# A nanobody on the surface of an isochorismatase-like protein

The surface covered by this nanobody, on a bacterial isochorismatase-like domain-containing protein, comprised several loops, short helical stretches and the exposed edge of a strand. Every structure and binding effect described here came from computation, not experiment.

Target sequence: MARRSLLLLIDFQARLMPVLSGGTEAINSAIWLGGIAQALEIPVWLTEHCPDKLGASAPMTHLLSERTRCFTKRSFSALDAQDFRKALEQSGCDQLVVCGAEAHVCVMQTVLSLCGAGYRVALVADGVASRRPREAALGVARCEAAGASIVSAEMVAYEWLGCADHVLFGDIHRRYLKPRAAEHLTFPGLGG

Starting nanobody: QVQLVESGGGLVQPGGSLRLSCAASGSISSNDLMGWYRQAPGEQRESVASMIDEDIIYYADSVKGRFTISRDNAKNTVALQMNSLKPEDTAVYYCHALVAGRTYSLLYWGQGTQVTVSS

Co-folded model of the target and the binder:
Amino acid sequence: MARRSLLLLIDFQARLMPVLSGGTEAINSAIWLGGIAQALEIPVWLTEHCPDKLGASAPMTHLLSERTRCFTKRSFSALDAQDFRKALEQSGCDQLVVCGAEAHVCVMQTVLSLCGAGYRVALVADGVASRRPREAALGVARCEAAGASIVSAEMVAYEWLGCADHVLFGDIHRRYLKPRAAEHLTFPGLGG
Amino acid sequence: QVQLVESGGGLVQPGGSLRLSCAASGSISSNDLMGWYRQAPGEQRESVASMIDEDIIYYADSVKGRFTISRDNAKNTVALQMNSLKPEDTAVYYCHALVAGRTYSLLYWGQGTQVTVSS
């Protein structure tokens, strides 16, 4: 599952996230999953919608590295941005794990486009948010109806690891899985 | 292109303070990210603090309450005030920026400045 997988973080932008219901929770889940992705050498890509209006991806600063790719766009679907589409085609990835905002706008339209283009999409319910909880839930339901799998960040992490004998399992468990297991989590993509 | 030049590093005793400064040349808008990373020997770089404009700020948990980031958009500078320094804060500190272009946002780094917290 980790082979040919890509984590896509949609529009986690400084002037957008504070106005979202569950925005902080979605940021925290995306950073958590992104840290695991980087440890597993799974590509982490970002998009920024109209960054002249919504600002840079400051919430994701913990994940920025020379290997992190960040695309700008003005379309709602990231797949309508030609440079993103070409880069994705050239990446060799066939599975996208998606977090971001808003669940019912850029996230939804991107997921619908990806499914239509034949990619396998896992939409991370604790990693997406919208201004209104019910809009997030409707967006996620629309993505599921289009063929996306609705998952939690923890489901993705375990699927990427595959088994307890994975060479990095012990380190990832100590650093990421165990600390989060005691936390109370919410799922903004499910309306609450 | 963007160039970032840090200053203000040095040797300080535990509990002391230092102020780092970074001057940027080139086109950076108020909505672009500026901030600081650090790297201790044998470790990966980690984000310390970053901000958009002069008011939207993110800190690493390990420095909250001790470090303060500030930015002067007119001068294109970002500063990091580091108080109550601990030996664990010893690292090379790098200024960085994430600058939006038409199709990509690009990540820029400074050369780094050494901060050593030791008695």

Numbering runs sequentially along each chain, without an antibody scheme. Target residues are labelled as such; all others belong to the binder. Each variant was compared with the parent sequence, the best design up to that point.

## Contacts from the three CDRs

The first variant combined Y58K in CDR2 with Y104W in CDR3. Y58 had rested on target A58 and P59, while Y104 had hydrogen-bonded to target R69 and lain against target F71 and D83. Predicted binding was greatly reduced, and the starting sequence stayed. No reliable pose emerged; lysine may have suited the nonpolar patch poorly, or tryptophan may have been too bulky.

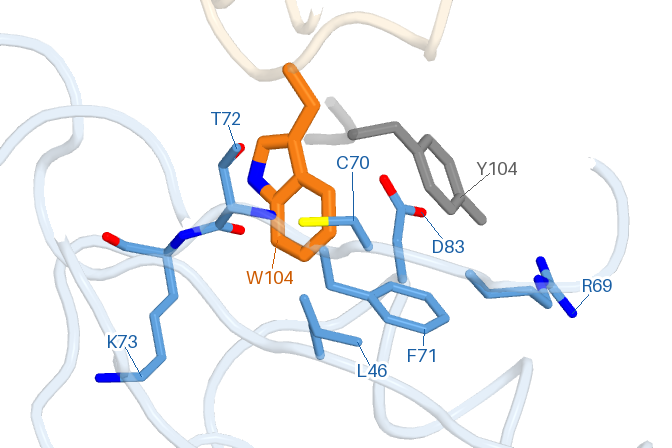
Y104W on the parent pose near target R69, F71 and D83, with the old side chain gray, the new one orange and target residues blue. These views use one predicted model apiece and draw its polar contacts as dashes; the text follows the consensus of the predictions, so the two can differ.

D53Q and A100R altered a salt bridge partner of target R15 and a small residue touching target P51. The pair was predicted to diminish binding sharply and was dropped. The model could not place this variant with confidence. Glutamine cannot form the salt bridge, and arginine needs far more room than alanine, so either could have been responsible.

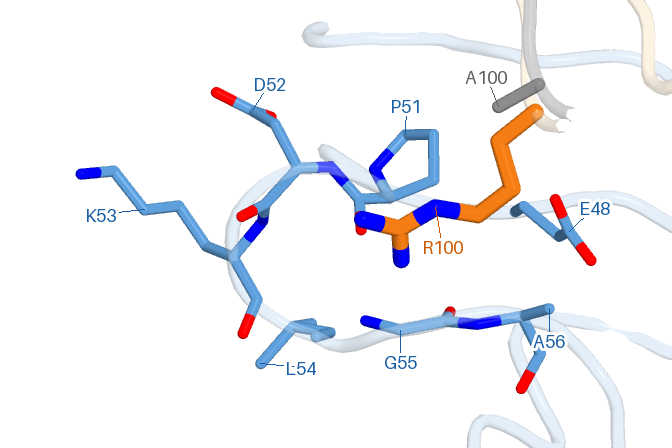
A100R on the parent pose beside target P51, D52 and K53.

Next came N31L and Y104L. In CDR1, N31 had hydrogen-bonded to target R15 and the backbones of target D52 and A56, and touched target G55; Y104 still lay by target R69, F71 and D83. This variant was far less likely to bind, by the model, and was discarded. Its pose was uncertain, but leucine could have replaced neither residue's side-chain hydrogen bonds.

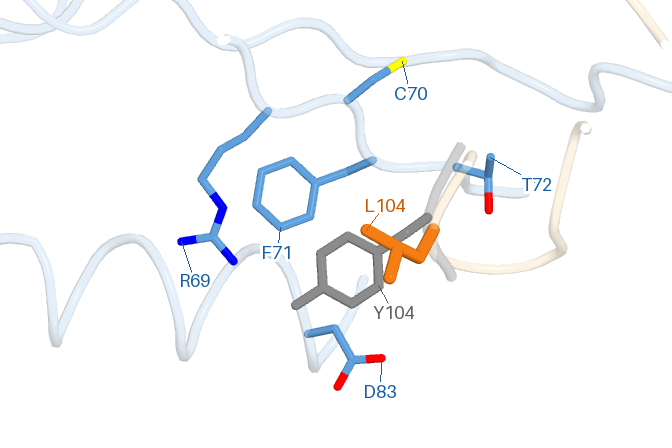
Y104L on the parent pose near target R69, F71 and D83.

## Around target R15 and D83

S30R changed a CDR1 residue with no consistent target contact, and Y104R again replaced the tyrosine beside target F71 and D83. Predicted binding was improved, and this became the parent sequence. R104 stayed against target F71 and formed a salt bridge with target D83, which lost its hydrogen bond to T103. The salt bridge plausibly outweighed the like charges now close together, R104 by target R69 and R30 by target R15, although neither substitution was tested alone.

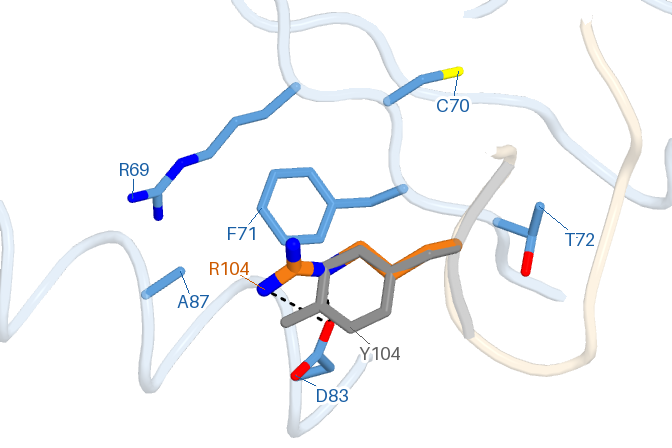
Y104R among target R69, F71, T72 and D83.

R104L and L107V then changed that arginine and a CDR3 leucine nestled against target L64 and S65. Together they were predicted to impair binding severely, so the parent stood. No dependable pose resulted. Leucine could not pair with target D83, and the shorter valine may have reached target L64 less well.

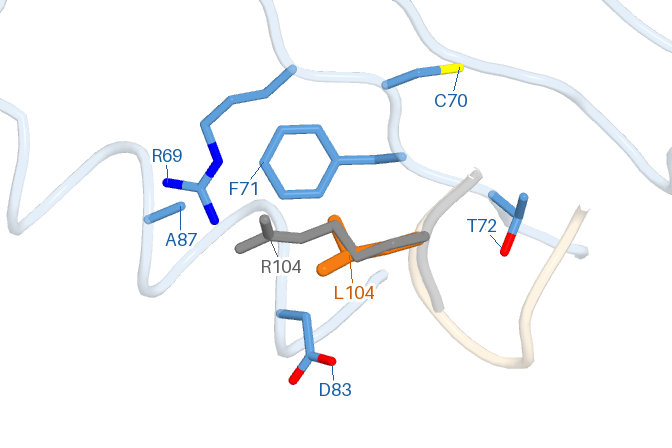
R104L near target F71 and D83.

N31H and L107R revisited the asparagine bonded to target R15 and the leucine against target L64. By the model, binding became much less likely, and neither was kept. Without a credible pose the cause remained open: histidine may not have matched asparagine's hydrogen-bond geometry, and arginine brought charge to a largely nonpolar contact.

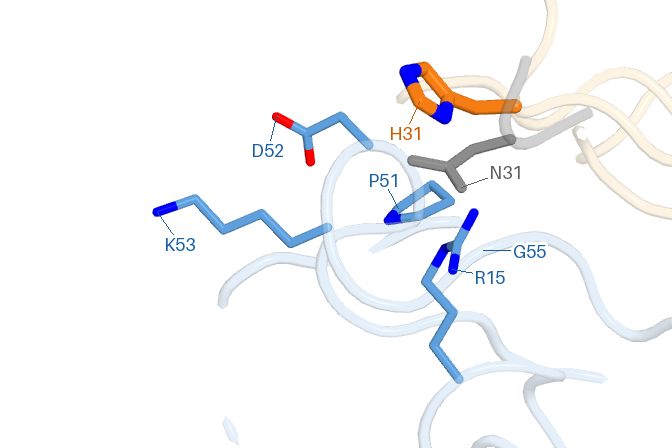
N31H on the parent pose near target R15, D52 and G55.

## The patch around target A14 and A58

I52L and L107I swapped isomers at two sites: I52 in CDR2 had touched target A14, A56 and A58, and L107 target L64 and S65. Predicted binding was essentially unchanged, and the parent was retained. L52 met target A14 and G55, while I107 met target L64 and T68. Both sites apparently tolerated a reshaped hydrophobic side chain of the same size.

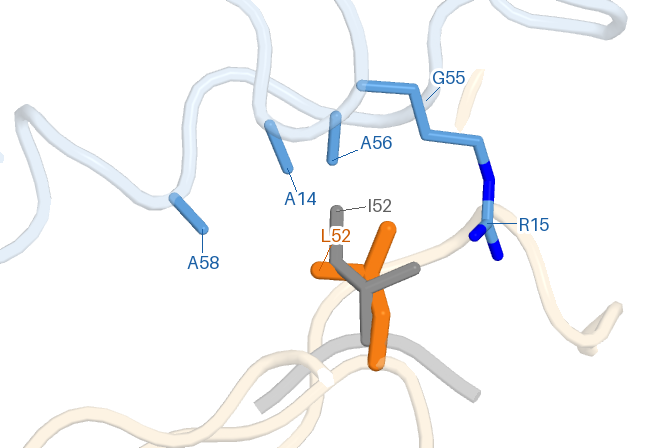
I52L near target A14, G55, A56 and A58.

L33A and I52V shortened two side chains, L33 having lain on target A58 and T61, and I52 on target A14, A56 and A58. The pair was predicted to boost binding and was carried forward as the new parent sequence. A33 still touched target A58, and V52 target A14 and A56. Nearby, S50 gained contact with target A58, Y58 reached target A14, and the backbone of S47 hydrogen-bonded to target H62. Less bulk may have let the surfaces settle closer.

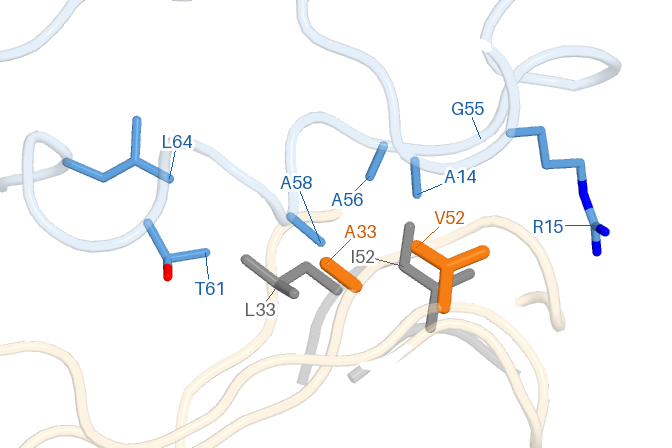
L33A and I52V near target A14, A56, A58 and T61.

D32Y and S50N enlarged a residue that only grazed target A56 and another that sat against target A58 and T61. Predicted binding fell steeply, and the variant was set aside. It had no well-defined pose, though crowding at this close-fitting patch was one possible explanation.

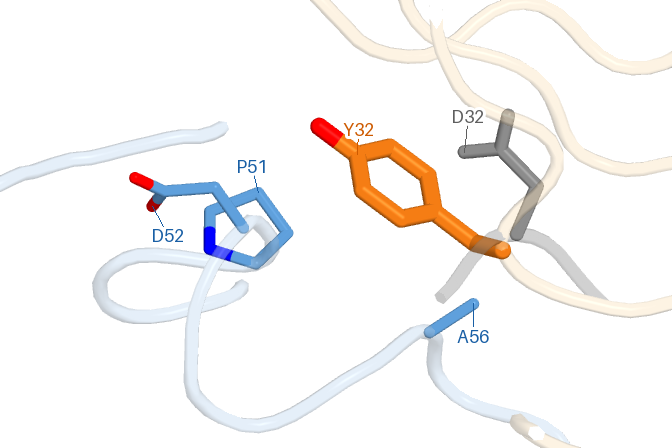
D32Y on the parent pose near target P51, D52 and A56.

Y58V replaced the ring covering target A14, A58 and P59, and R102P replaced a residue whose backbone bonded to target T72. This variant was less likely to bind, by the model, and was not adopted. P102 preserved the backbone bond, but V58 touched only target A58, and the recently gained contacts of S47 and S50 disappeared. That suggested the missing ring as the cause, without excluding the proline.

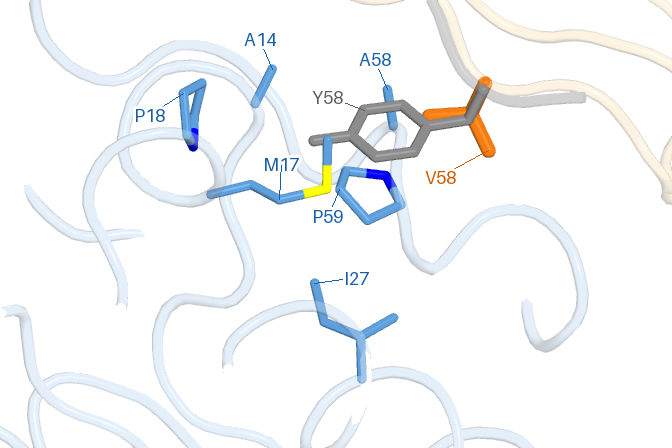
Y58V near target A14, A58 and P59.

## CDR3 along the target strand

A100L and G101S added bulk where A100 touched target P51 and the G101 backbone hydrogen-bonded to target T72. They were predicted to impair binding strongly, leaving the parent in place. L100 reached target A56 as well as P51, but S101 only brushed target T72, and R104 lost both target F71 and its salt bridge to target D83. The larger residues probably displaced this part of the loop.

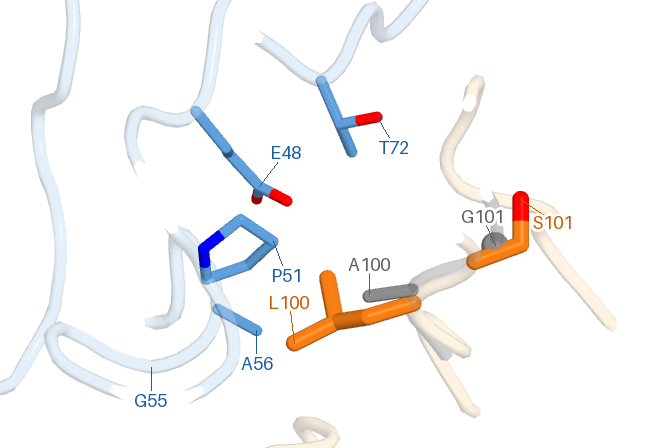
A100L and G101S near target P51, A56 and T72.

A33L and R104Y restored two starting residues, replacing the alanine on target A58 and the arginine paired with target D83. Predicted binding was reduced, so both reversions were dropped. L33 touched target A58 and Y104 lay on target F71 and D83, but the salt bridge was gone, as were the S47 backbone bond and the S50 contact with target A58. New polar contacts, including R45 with target E66 and T103 with target D83, apparently did not compensate.

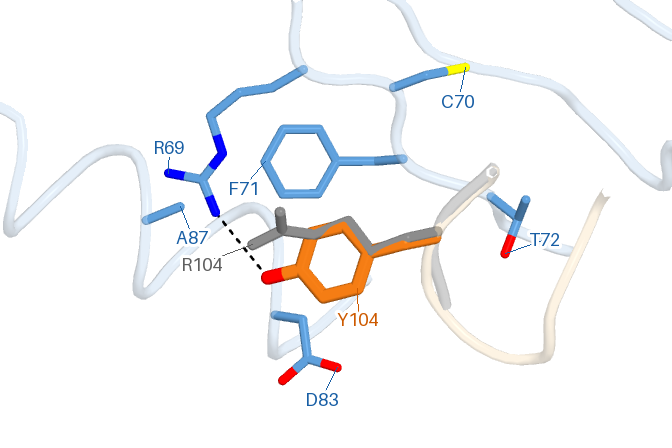
R104Y near target R69, F71 and D83.

## CDR2 and its neighbors

A33I and I56N changed the alanine on target A58 and an isoleucine lying against target A14 and R15. The model made this variant far less likely to bind, and it was rejected. No convincing pose was found. Branching at position 33 could have crowded the target, while asparagine offered less nonpolar surface at 56.

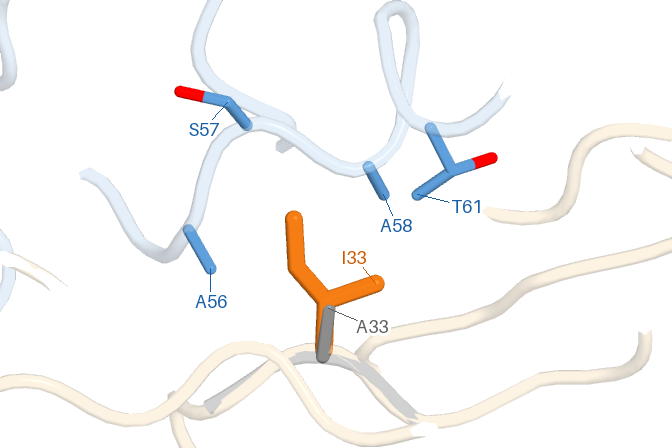
A33I on the parent pose near target A56, S57, A58 and T61.

I56L and Y58F altered the isoleucine on target A14 and R15 and the tyrosine on target A14, A58 and P59. Predicted binding was greatly reduced, and the parent remained. The pose was unresolved, and the parent's contacts did not explain so large an effect from such conservative substitutions.

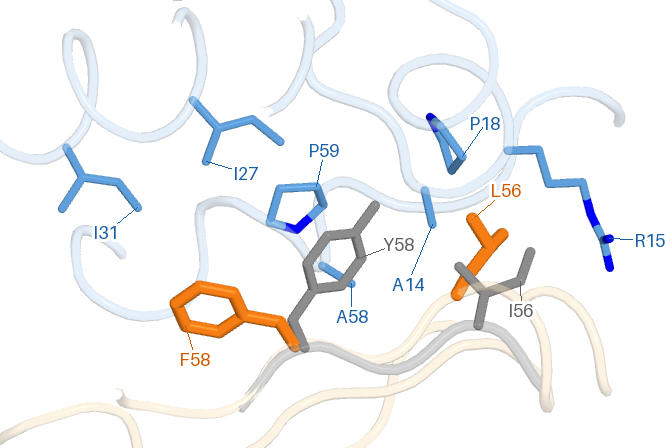
I56L and Y58F on the parent pose near target A14, R15, A58 and P59.

V52I enlarged the valine touching target A14 and A56, while I57K changed a residue with no stable target contact. Predicted binding stayed about the same, and the parent was kept. I52 touched target A14 and R15, K57 made no lasting contact, and S50 gained a hydrogen bond to the backbone of target A58. Position 52 again seemed accommodating.

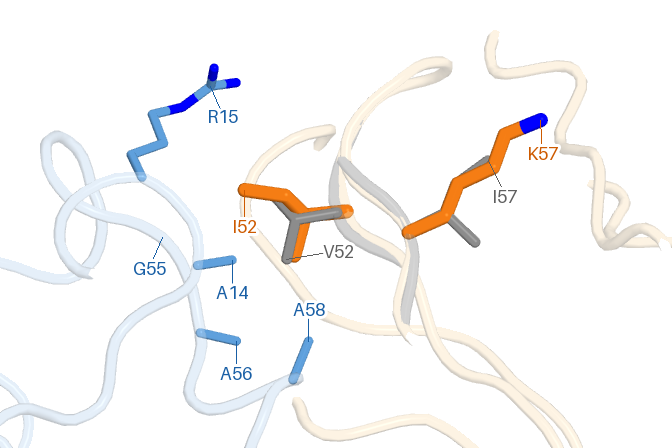
V52I and I57K, with target A14, R15, A56 and A58.

## What this target wants from a binder

The best design carried S30R, L33A, I52V and Y104R. Its predicted binding was greatly improved over the start, and its interface was modelled with confidence.

Final nanobody: QVQLVESGGGLVQPGGSLRLSCAASGSISRNDAMGWYRQAPGEQRESVASMVDEDIIYYADSVKGRFTISRDNAKNTVALQMNSLKPEDTAVYYCHALVAGRTRSLLYWGQGTQVTVSS

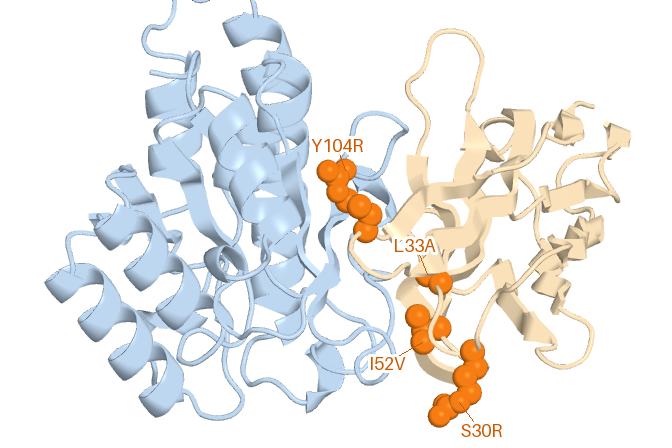
The final complex, with the target pale blue, the binder pale orange and side chains that differ from the start as orange spheres.

Because substitutions came in pairs, preferences at single positions remained inferences. The predictions favored a CDR3 bound through its backbone to target C70 and T72, with small residues at 100 and 101 and arginine at 104 to lie on target F71 and pair with target D83. Target R15 was served by the hydrogen-bonding N31 and the acidic D53.

Around target A14 and A58, the predictions favored small side chains at 33 and 50, isoleucine at 56 and tyrosine at 58. Valine, isoleucine or leucine suited 52, and leucine or isoleucine suited 107, against target L64. They argued against adding bulk at the close contacts, removing the polar partners of target R15 and D83, and assuming that conservative changes at 56 and 58 would be harmless.